Mutations in a minibinder against a phage protein

The binder covers a surface of this phage protein made of helices and a few short strands. Hydrophobic side chains and exposed backbone lie in the middle, with lysines and arginines around the rim. The starting design, an 83-residue helical minibinder, meets it with its first two helices.

Target: MKRNRLSEVEKAVLATLKKGCANATTGGEIATITGYAPRLISSAISNLVIRHGVPIIGARVGIRNGYYIAETREELLEGLVSLKNQVKNEQKRLDVLMSIEDVTAYEKTLERG

Starting design: MSSFLQNIFLNFVSALKHAESLEEVELIHQIMQEAVDELFDEEIEEAEENGFSEEEIQKIIDFFDSVFDQLDEAFDYRKEEFQ

Folding the sequences together gives this model.
Amino acid sequence: MKRNRLSEVEKAVLATLKKGCANATTGGEIATITGYAPRLISSAISNLVIRHGVPIIGARVGIRNGYYIAETREELLEGLVSLKNQVKNEQKRLDVLMSIEDVTAYEKTLERG
Amino acid sequence: MSSFLQNIFLNFVSALKHAESLEEVELIHQIMQEAVDELFDEEIEEAEENGFSEEEIQKIIDFFDSVFDQLDEAFDYRKEEFQ
Repeated sequence: MKRNRLSEVEKAVLATLKKGCANATTGGEIATITGYAPRLISSAISNLVIRHGVPIIGARVGIRNGYYIAETREELLEGLVSLKNQVKNEQKRLDVLMSIEDVTAYEKTLERG
Repeated sequence: MSSFLQNIFLNFVSALKHAESLEEVELIHQIMQEAVDELFDEEIEEAEENGFSEEEIQKIIDFFDSVFDQLDEAFDYRKEEFQ
């Protein structure tokens, strides 16, 4: 069994991460739990991936970013595809809002100056 | 850099580190290029709708060109490990 020497920040951040997309931990939660600044957390996450080989996936949890540990290589690819699809979904949502122009309550809530 | 692009890079590096073949590296590269290209198209469209000047739009183009160059460098490095 190998001993893996992590920095104190890396240990603290890693301890906040869980396996699986349903268990993502947000950047805000990591900052609250660890007390570290966001820049140090970002650096630690990067080092966990690059130096230590931890398969961390970044994902959107609503309007926030979250992180979780992949259990399989398929999850890593799914993490990439999920972010690509999220871009398309945000574009679709904008198109819907812009197309409701003379027919619905949405136009009543948009003050046309 | 948007937090969305940062997540794309993180996921790319995670997937690339665990790729086991040149074929997987090529697939990861394609997925990442598609994701960044879709984000680029969205940013340009949004900038045009918000009345950005041609100079401001060119800055967006130059930024994304830099992103694509960095992606290509990362892929070239990883591909060499498989020869």

All structures here are computed, as is every verdict on whether binding rises, falls or holds, and nothing is measured. Mutations are always in the binder. Each variant is compared with the baseline, the best design up to that point, which is initially the starting design.

Mutating asparagine 11 to serine, serine 14 to tryptophan and glutamate 34 to glutamine together is predicted to be harmful. In the baseline, Asn11 and Ser14 of the first helix hydrogen-bond to the target's backbone, Asn11 at Gly58 and Gly79 and Ser14 at Ile56. Glu34, on the second helix, forms a salt bridge with target Lys84. The variant has no reliable bound structure, and any of the three mutations could be responsible.

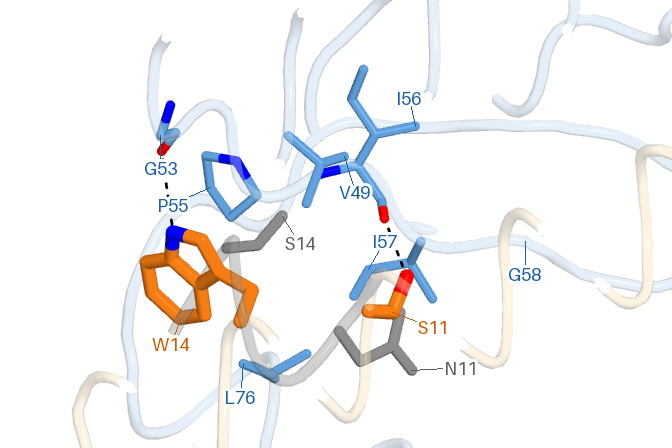
Serine 14 to tryptophan and asparagine 11 to serine near target Ile56, Ile57 and Gly58, with old side chains in gray, new ones in orange and target residues in blue. Dashes in these pictures mark polar contacts in a single prediction; some don't hold up in repeat predictions, and the text doesn't count them.

Asparagine 11 to leucine, on its own, is expected to hurt, and it too leaves the binding mode uncertain. Asn11 lies among the target's Ile57, Leu80 and Leu83, which might seem a good home for leucine. But a leucine side chain cannot hydrogen-bond, so it would probably bury the target's backbone groups without a partner.

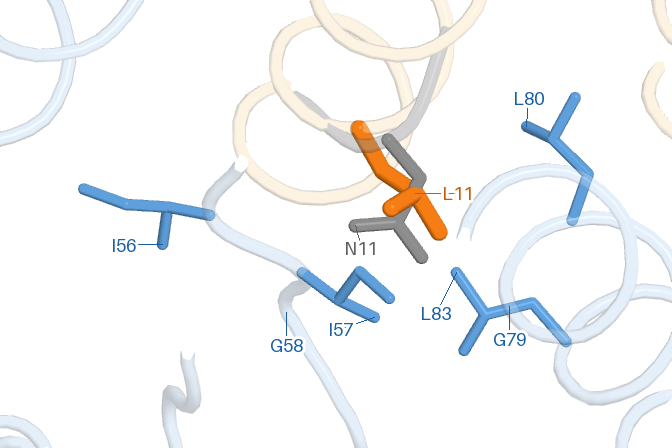
Asparagine 11 to leucine, overlaid on the baseline's pose, among target Ile57, Gly58, Gly79, Leu80 and Leu83.

The combination of alanine 15 to valine, glutamate 20 to aspartate and glutamate 38 to lysine is predicted to be harmful, with no dependable placement on the target. In the baseline, Ala15 rests against target Leu80, while Glu20 and Glu38 pair with target Arg73 and Lys88. Added bulk, a shortened acid and a reversed charge are all possible causes.

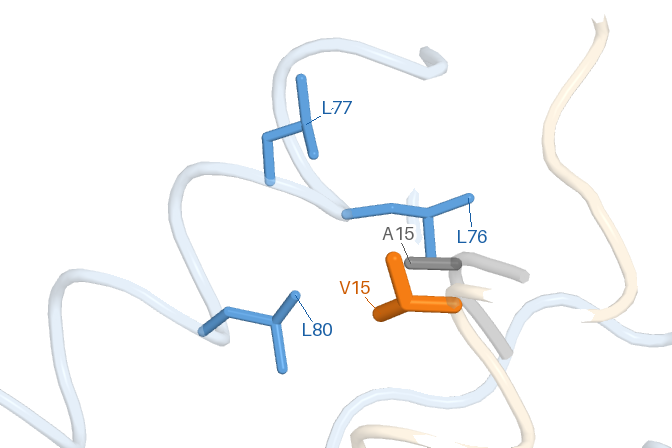
Alanine 15 to valine, overlaid on the baseline's pose, beside target Leu76, Leu77 and Leu80.

Leucine 10 to lysine is expected to hurt. Leu10 projects from the first helix into a hydrophobic patch formed by the target's Ile45, Val49 and Tyr67. No trustworthy complex emerges with lysine, plausibly because burying its charge there would be costly.

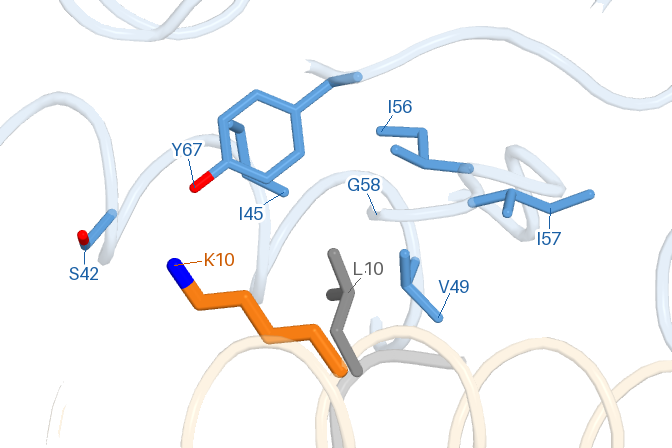
Leucine 10 to lysine, overlaid on the baseline's pose, facing target Ile45, Val49 and Tyr67.

Leucine 10 to alanine is also predicted to be harmful, and again the binder finds no clear position. Alanine carries no charge, but a lone methyl group can hardly fill the space that leucine occupies. The two substitutions suggest that this patch needs a side chain that is both nonpolar and large enough.

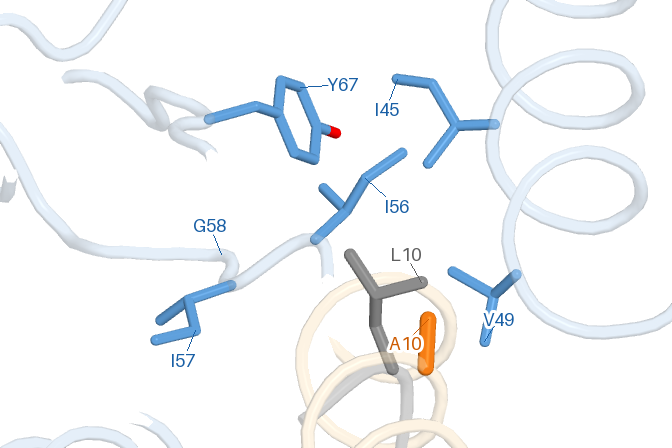
Leucine 10 to alanine, overlaid on the baseline's pose, near target Ile45, Val49 and Tyr67.

For alanine 35 to serine, the prediction is a harmless change. This second-helix residue lies against target Lys84, and serine keeps the contact, so there appears to be room for a hydroxyl. Elsewhere, binder Leu27 and Ala74 gain contacts and Asn11 loses touch with target Leu80. The baseline stays as it is.

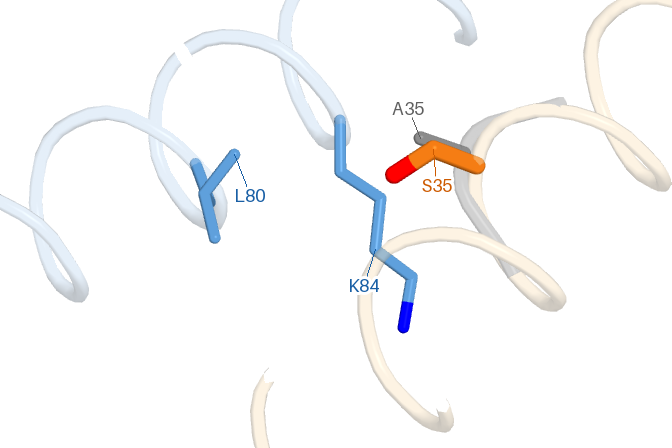
Alanine 35 to serine near target Leu80 and Lys84, with the old binder overlaid on the new pose.

Serine 3 to glutamate, glutamate 34 to aspartate and glutamate 38 to leucine are together expected neither to help nor to hurt. Glu3 keeps serine's hydrogen bond to target Asn65 and adds a salt bridge to Arg60. Asp34 still pairs with target Lys84, while Leu38 touches Lys88 but cannot form a salt bridge. The binder shifts on the target, and the gains and losses may cancel or may all be small. None of these mutations is kept.

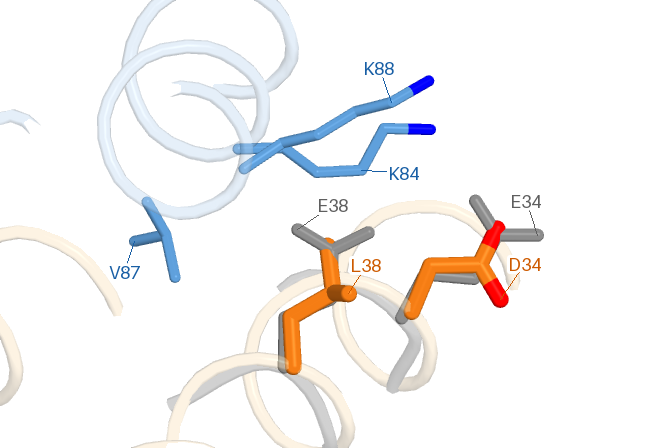
Glutamate 38 to leucine and glutamate 34 to aspartate near target Lys84, Val87 and Lys88, with the old binder overlaid on the new pose.

Glutamate 38 to serine alone is predicted to be harmless, and it is not adopted. The short serine only grazes target Val87 and Lys88, and the salt bridge is gone. That ion pair therefore seems to contribute little, as is common where water competes for the charges.

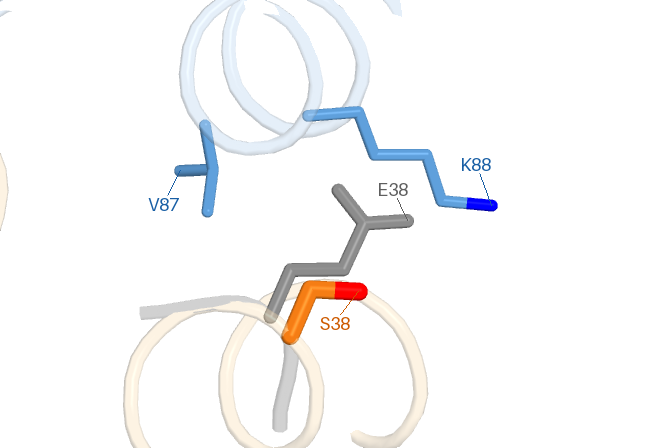
Glutamate 38 to serine near target Val87 and Lys88, with the old binder overlaid on the new pose.

Glutamate 45 to alanine is expected to make no real difference. Neither side chain has a consistent contact with the target from this part of the second helix, and the baseline retains glutamate.

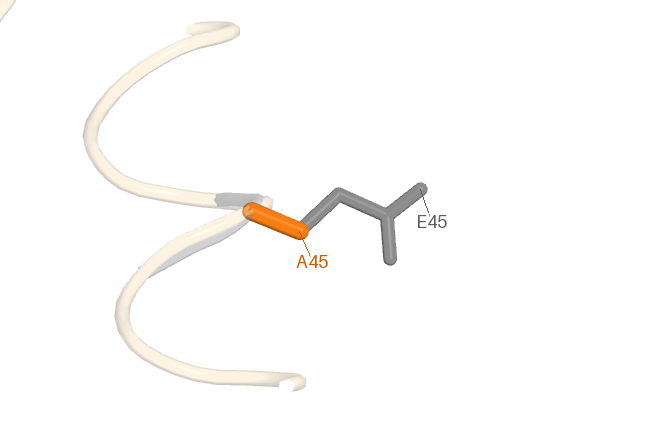
Glutamate 45 to alanine, with the old binder overlaid on the new pose and no target residue near enough to draw.

A variant with leucine 10 to isoleucine, alanine 15 to valine and glutamate 34 to isoleucine is predicted to be harmful. Its bound structure is uncertain. Isoleucine and valine branch close to the backbone, which suits helices less well and could spoil the fit against target Val49 and Leu80. Ile34 also gives up the charge that pairs with target Lys84. Val15 has now appeared in two unfavorable variants, though never by itself.

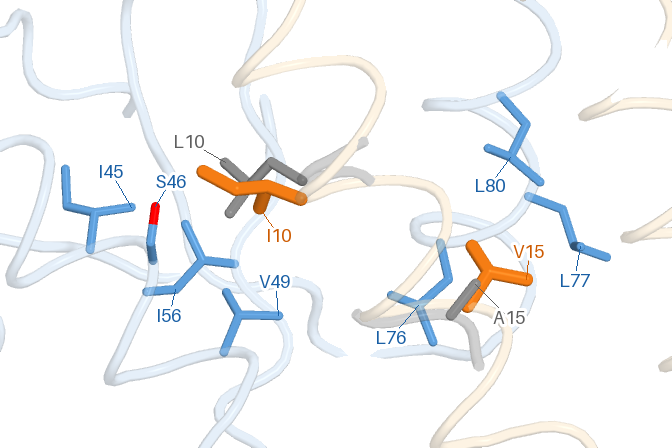
Leucine 10 to isoleucine and alanine 15 to valine near target Ile45, Val49, Leu76 and Leu80.

Phenylalanine 4 to tyrosine, alanine 15 to serine and glutamate 38 to serine are predicted to be harmless as a set. Near the start of the first helix, Tyr4 keeps phenylalanine's packing on target Leu83, Gln86 and Val87 and also reaches Arg60 and Glu90. Ser15 stays against target Leu80, and Ser38 just brushes Val87. The binder moves, but the added contacts bring no net benefit and the baseline is unchanged.

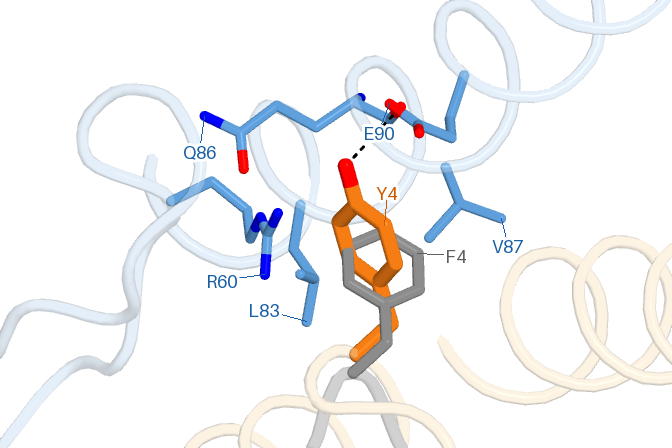
Phenylalanine 4 to tyrosine among target Arg60, Leu83, Gln86, Val87 and Glu90.

Alanine 35 to glutamate is expected to hurt, leaving no convincing arrangement of the two proteins. An acid beside target Lys84 might look like a ready salt bridge. Since alanine and serine both fit, the likelier reading is that the helices lie too close here for a long, charged side chain.

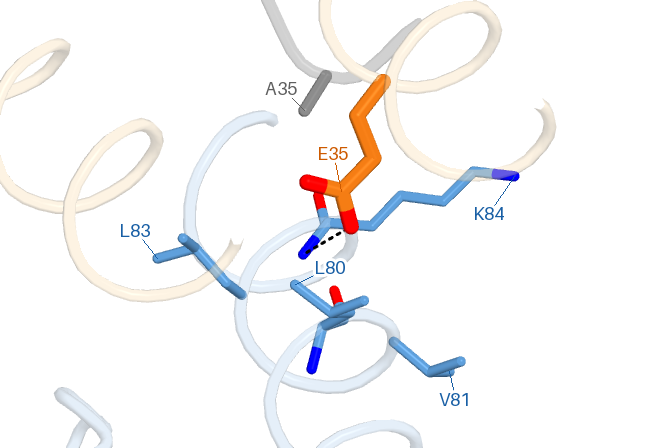
Alanine 35 to glutamate beside target Leu80, Val81, Leu83 and Lys84.

Changing phenylalanine 4 to threonine, phenylalanine 12 to serine and serine 14 to glutamate is predicted to be harmful, with no reliable docking. Threonine would cover less of target Leu83 and Val87. Phe12 has only a glancing contact with target Leu80 but may support the binder's own fold. Glu14 would put a charge where serine bonds to the backbone of target Ile56. These effects cannot be separated.

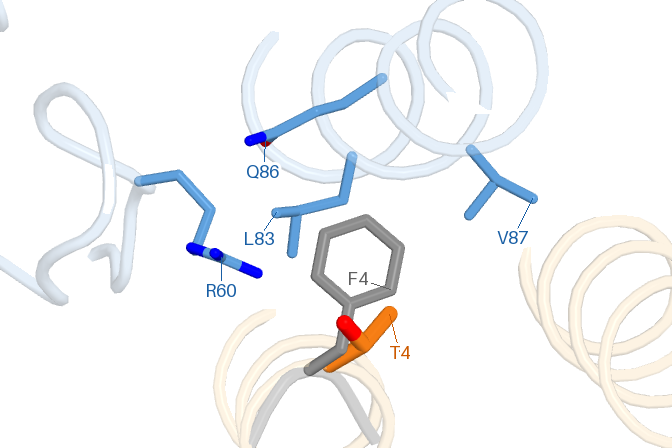
Phenylalanine 4 to threonine, overlaid on the baseline's pose, near target Arg60, Leu83, Gln86 and Val87.

Asparagine 7 to leucine is expected to help greatly. Asn7, in the first helix, lies against target Gly58 and Leu83 without a hydrogen bond to the target. Leucine keeps those contacts and extends them to Ala59, Arg60, Asn65 and Tyr67, probably filling a hollow that the amide suits poorly. Elsewhere, binder Leu27 meets target Leu77, and Asn11 loses contact with Leu83. The same swap is unfavorable at position 11, where asparagine does have hydrogen-bond partners. This variant becomes the baseline.

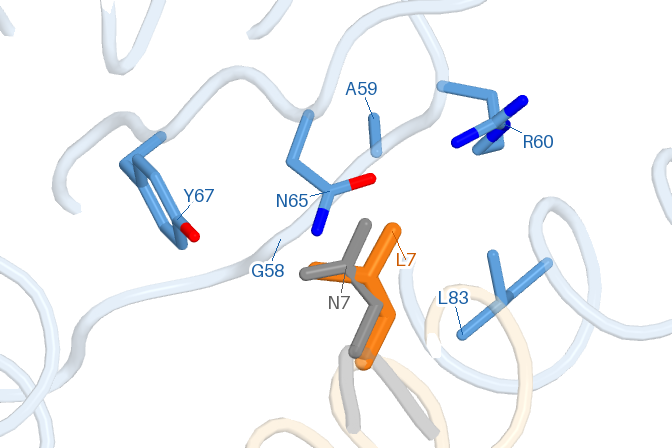
Asparagine 7 to leucine among target Gly58, Ala59, Arg60, Asn65, Tyr67 and Leu83.

Together, phenylalanine 4 to leucine, leucine 10 to phenylalanine and asparagine 11 to glutamine are predicted to be very harmful. Leu4 retains target Arg60 and Val87 but loses Leu83, Gln86 and Glu90. Phe10 spreads onto target Ile56 and Gly58, and Gln11 keeps the backbone bond to Gly58 while trading Gly79 for Leu76. Binder Val13 and Lys17 lose their packing on target Val49 and Ile50, and Ser3 loses its bond to Asn65. The larger residues may be wedging the helix away, although no mutation is tested alone.

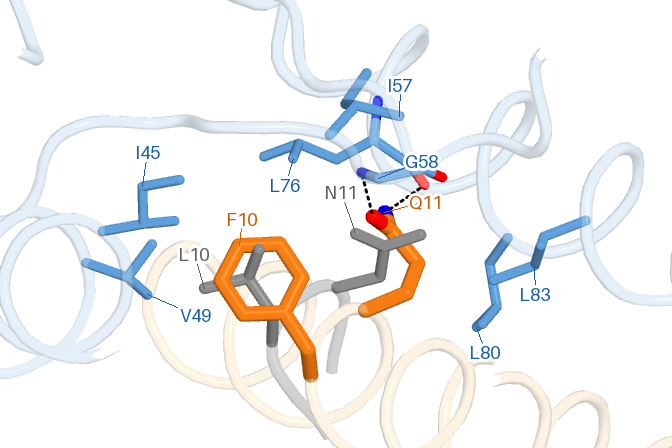
Asparagine 11 to glutamine and leucine 10 to phenylalanine near target Ile45, Val49, Gly58, Leu76 and Leu80.

Isoleucine 31 to methionine is expected to hurt. Both side chains pack from the second helix onto target Leu80 and Val81, so the local contacts do not explain the result. Binder Leu27 loses target Leu77 and Ser3 loses its bond to Asn65, while Asn11 regains Leu83. Perhaps the stiffer isoleucine seats the helix better.

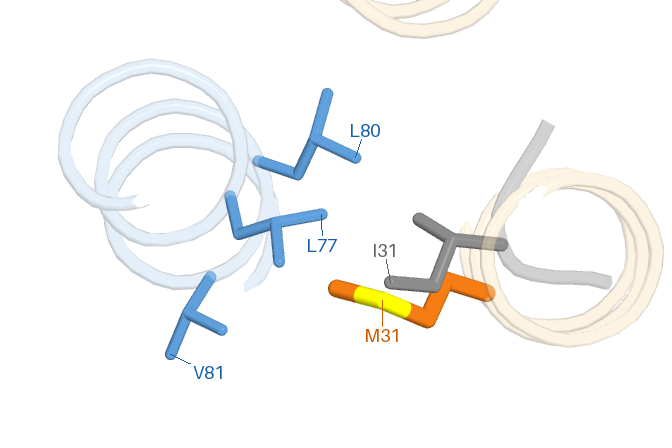
Isoleucine 31 to methionine against target Leu77, Leu80 and Val81.

Phenylalanine 4 to methionine, glutamine 6 to phenylalanine and glutamate 38 to arginine are jointly predicted to be helpful. Met4 preserves most of phenylalanine's contacts. Whereas Gln6 only skims target Asn65, Phe6 packs on Ser42, Tyr67 and Tyr106. Arg38 gives up the salt bridge to target Lys88 and hydrogen-bonds to Asn85 and the backbone of Lys84, despite that lysine's like charge. Binder Asn11 trades target Leu80 for Leu83. The new aromatic packing is an attractive explanation, but the credit belongs to the set, and all three mutations enter the baseline.

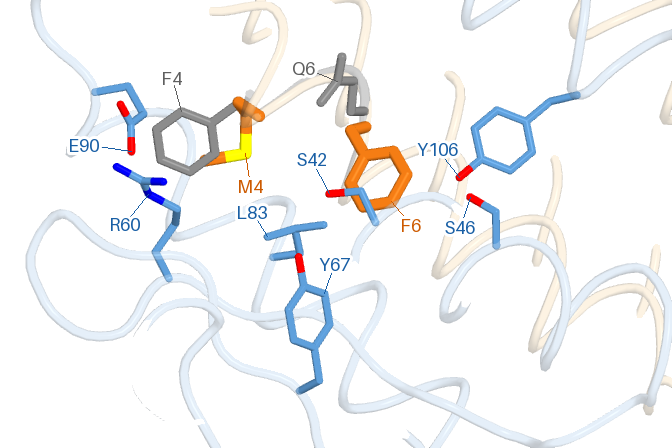
Phenylalanine 4 to methionine and glutamine 6 to phenylalanine near target Ser42, Arg60, Tyr67, Leu83 and Tyr106, with the old binder overlaid on the new pose.

Isoleucine 8 to leucine is expected to help a great deal. Either residue packs on target Leu83, so the direct contact does not account for so large an effect. Nearby, binder Asn11 regains target Leu80, Ala15 moves from Leu80 to Leu76, and Ile28 loses Leu80. Leucine favors a helix more than isoleucine does, and its shape may let the first helix settle more snugly. The mutation is carried forward.

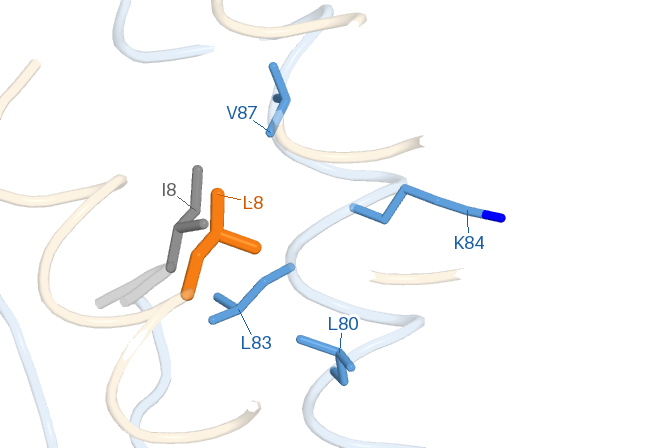
Isoleucine 8 to leucine near target Leu80, Leu83, Lys84 and Val87.

Asparagine 11 to threonine is predicted to be harmless. Threonine still packs on target Ile57 and Leu80 and hydrogen-bonds to the backbone of Gly58, although it loses Leu83 and the bond to Gly79. Binder Ser14 gains target Pro55, while Ala15 loses Leu76. In this baseline, at least, a compact side chain that keeps the Gly58 bond seems sufficient. Asparagine stays.

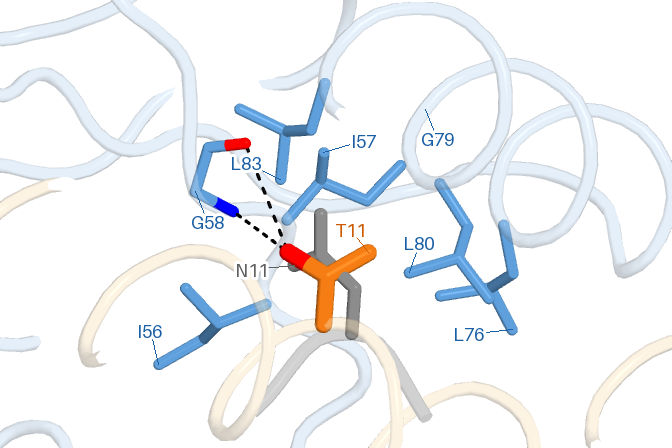
Asparagine 11 to threonine near target Ile57, Gly58, Gly79, Leu80 and Leu83.

The best design overall carries phenylalanine 4 to methionine, glutamine 6 to phenylalanine, asparagine 7 to leucine, isoleucine 8 to leucine and glutamate 38 to arginine. It is predicted to bind far better than the starting design, with a confidently modelled interface that also includes contacts from its third helix.

Final design: MSSMLFLLFLNFVSALKHAESLEEVELIHQIMQEAVDRLFDEEIEEAEENGFSEEEIQKIIDFFDSVFDQLDEAFDYRKEEFQ

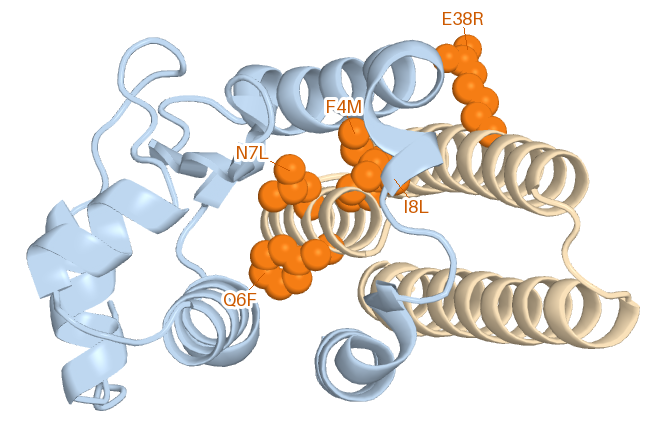
The whole final complex, with the target in pale blue, the binder in pale orange and the side chains that differ from the start as orange spheres.

Against this target, the predictions favor a closely fitted, largely hydrophobic first helix. They favor leucine at binder position 7 over the target's Gly58 and Tyr67, at position 8 against Leu83, and at position 10 against Ile45 and Val49. Position 11 does best with a compact hydrogen-bonding residue, asparagine or threonine, facing the backbone of target Gly58. Position 4 accommodates large aromatic residues or methionine, and Phe6 and Arg38 are favored as part of a set with Met4. On the second helix, the predictions prefer isoleucine to methionine at 31 and a small residue at 35, while position 38 accepts varied side chains.

The substitutions to avoid, as modelled, are lysine or alanine at 10, leucine at 11 and glutamate at 35. Larger residues at 14 and 15 are suspect, though they appear only alongside other mutations. Overall, the predictions reward well-shaped nonpolar packing that preserves hydrogen bonds to the target's backbone, and they show little benefit from rearranging salt bridges at the rim.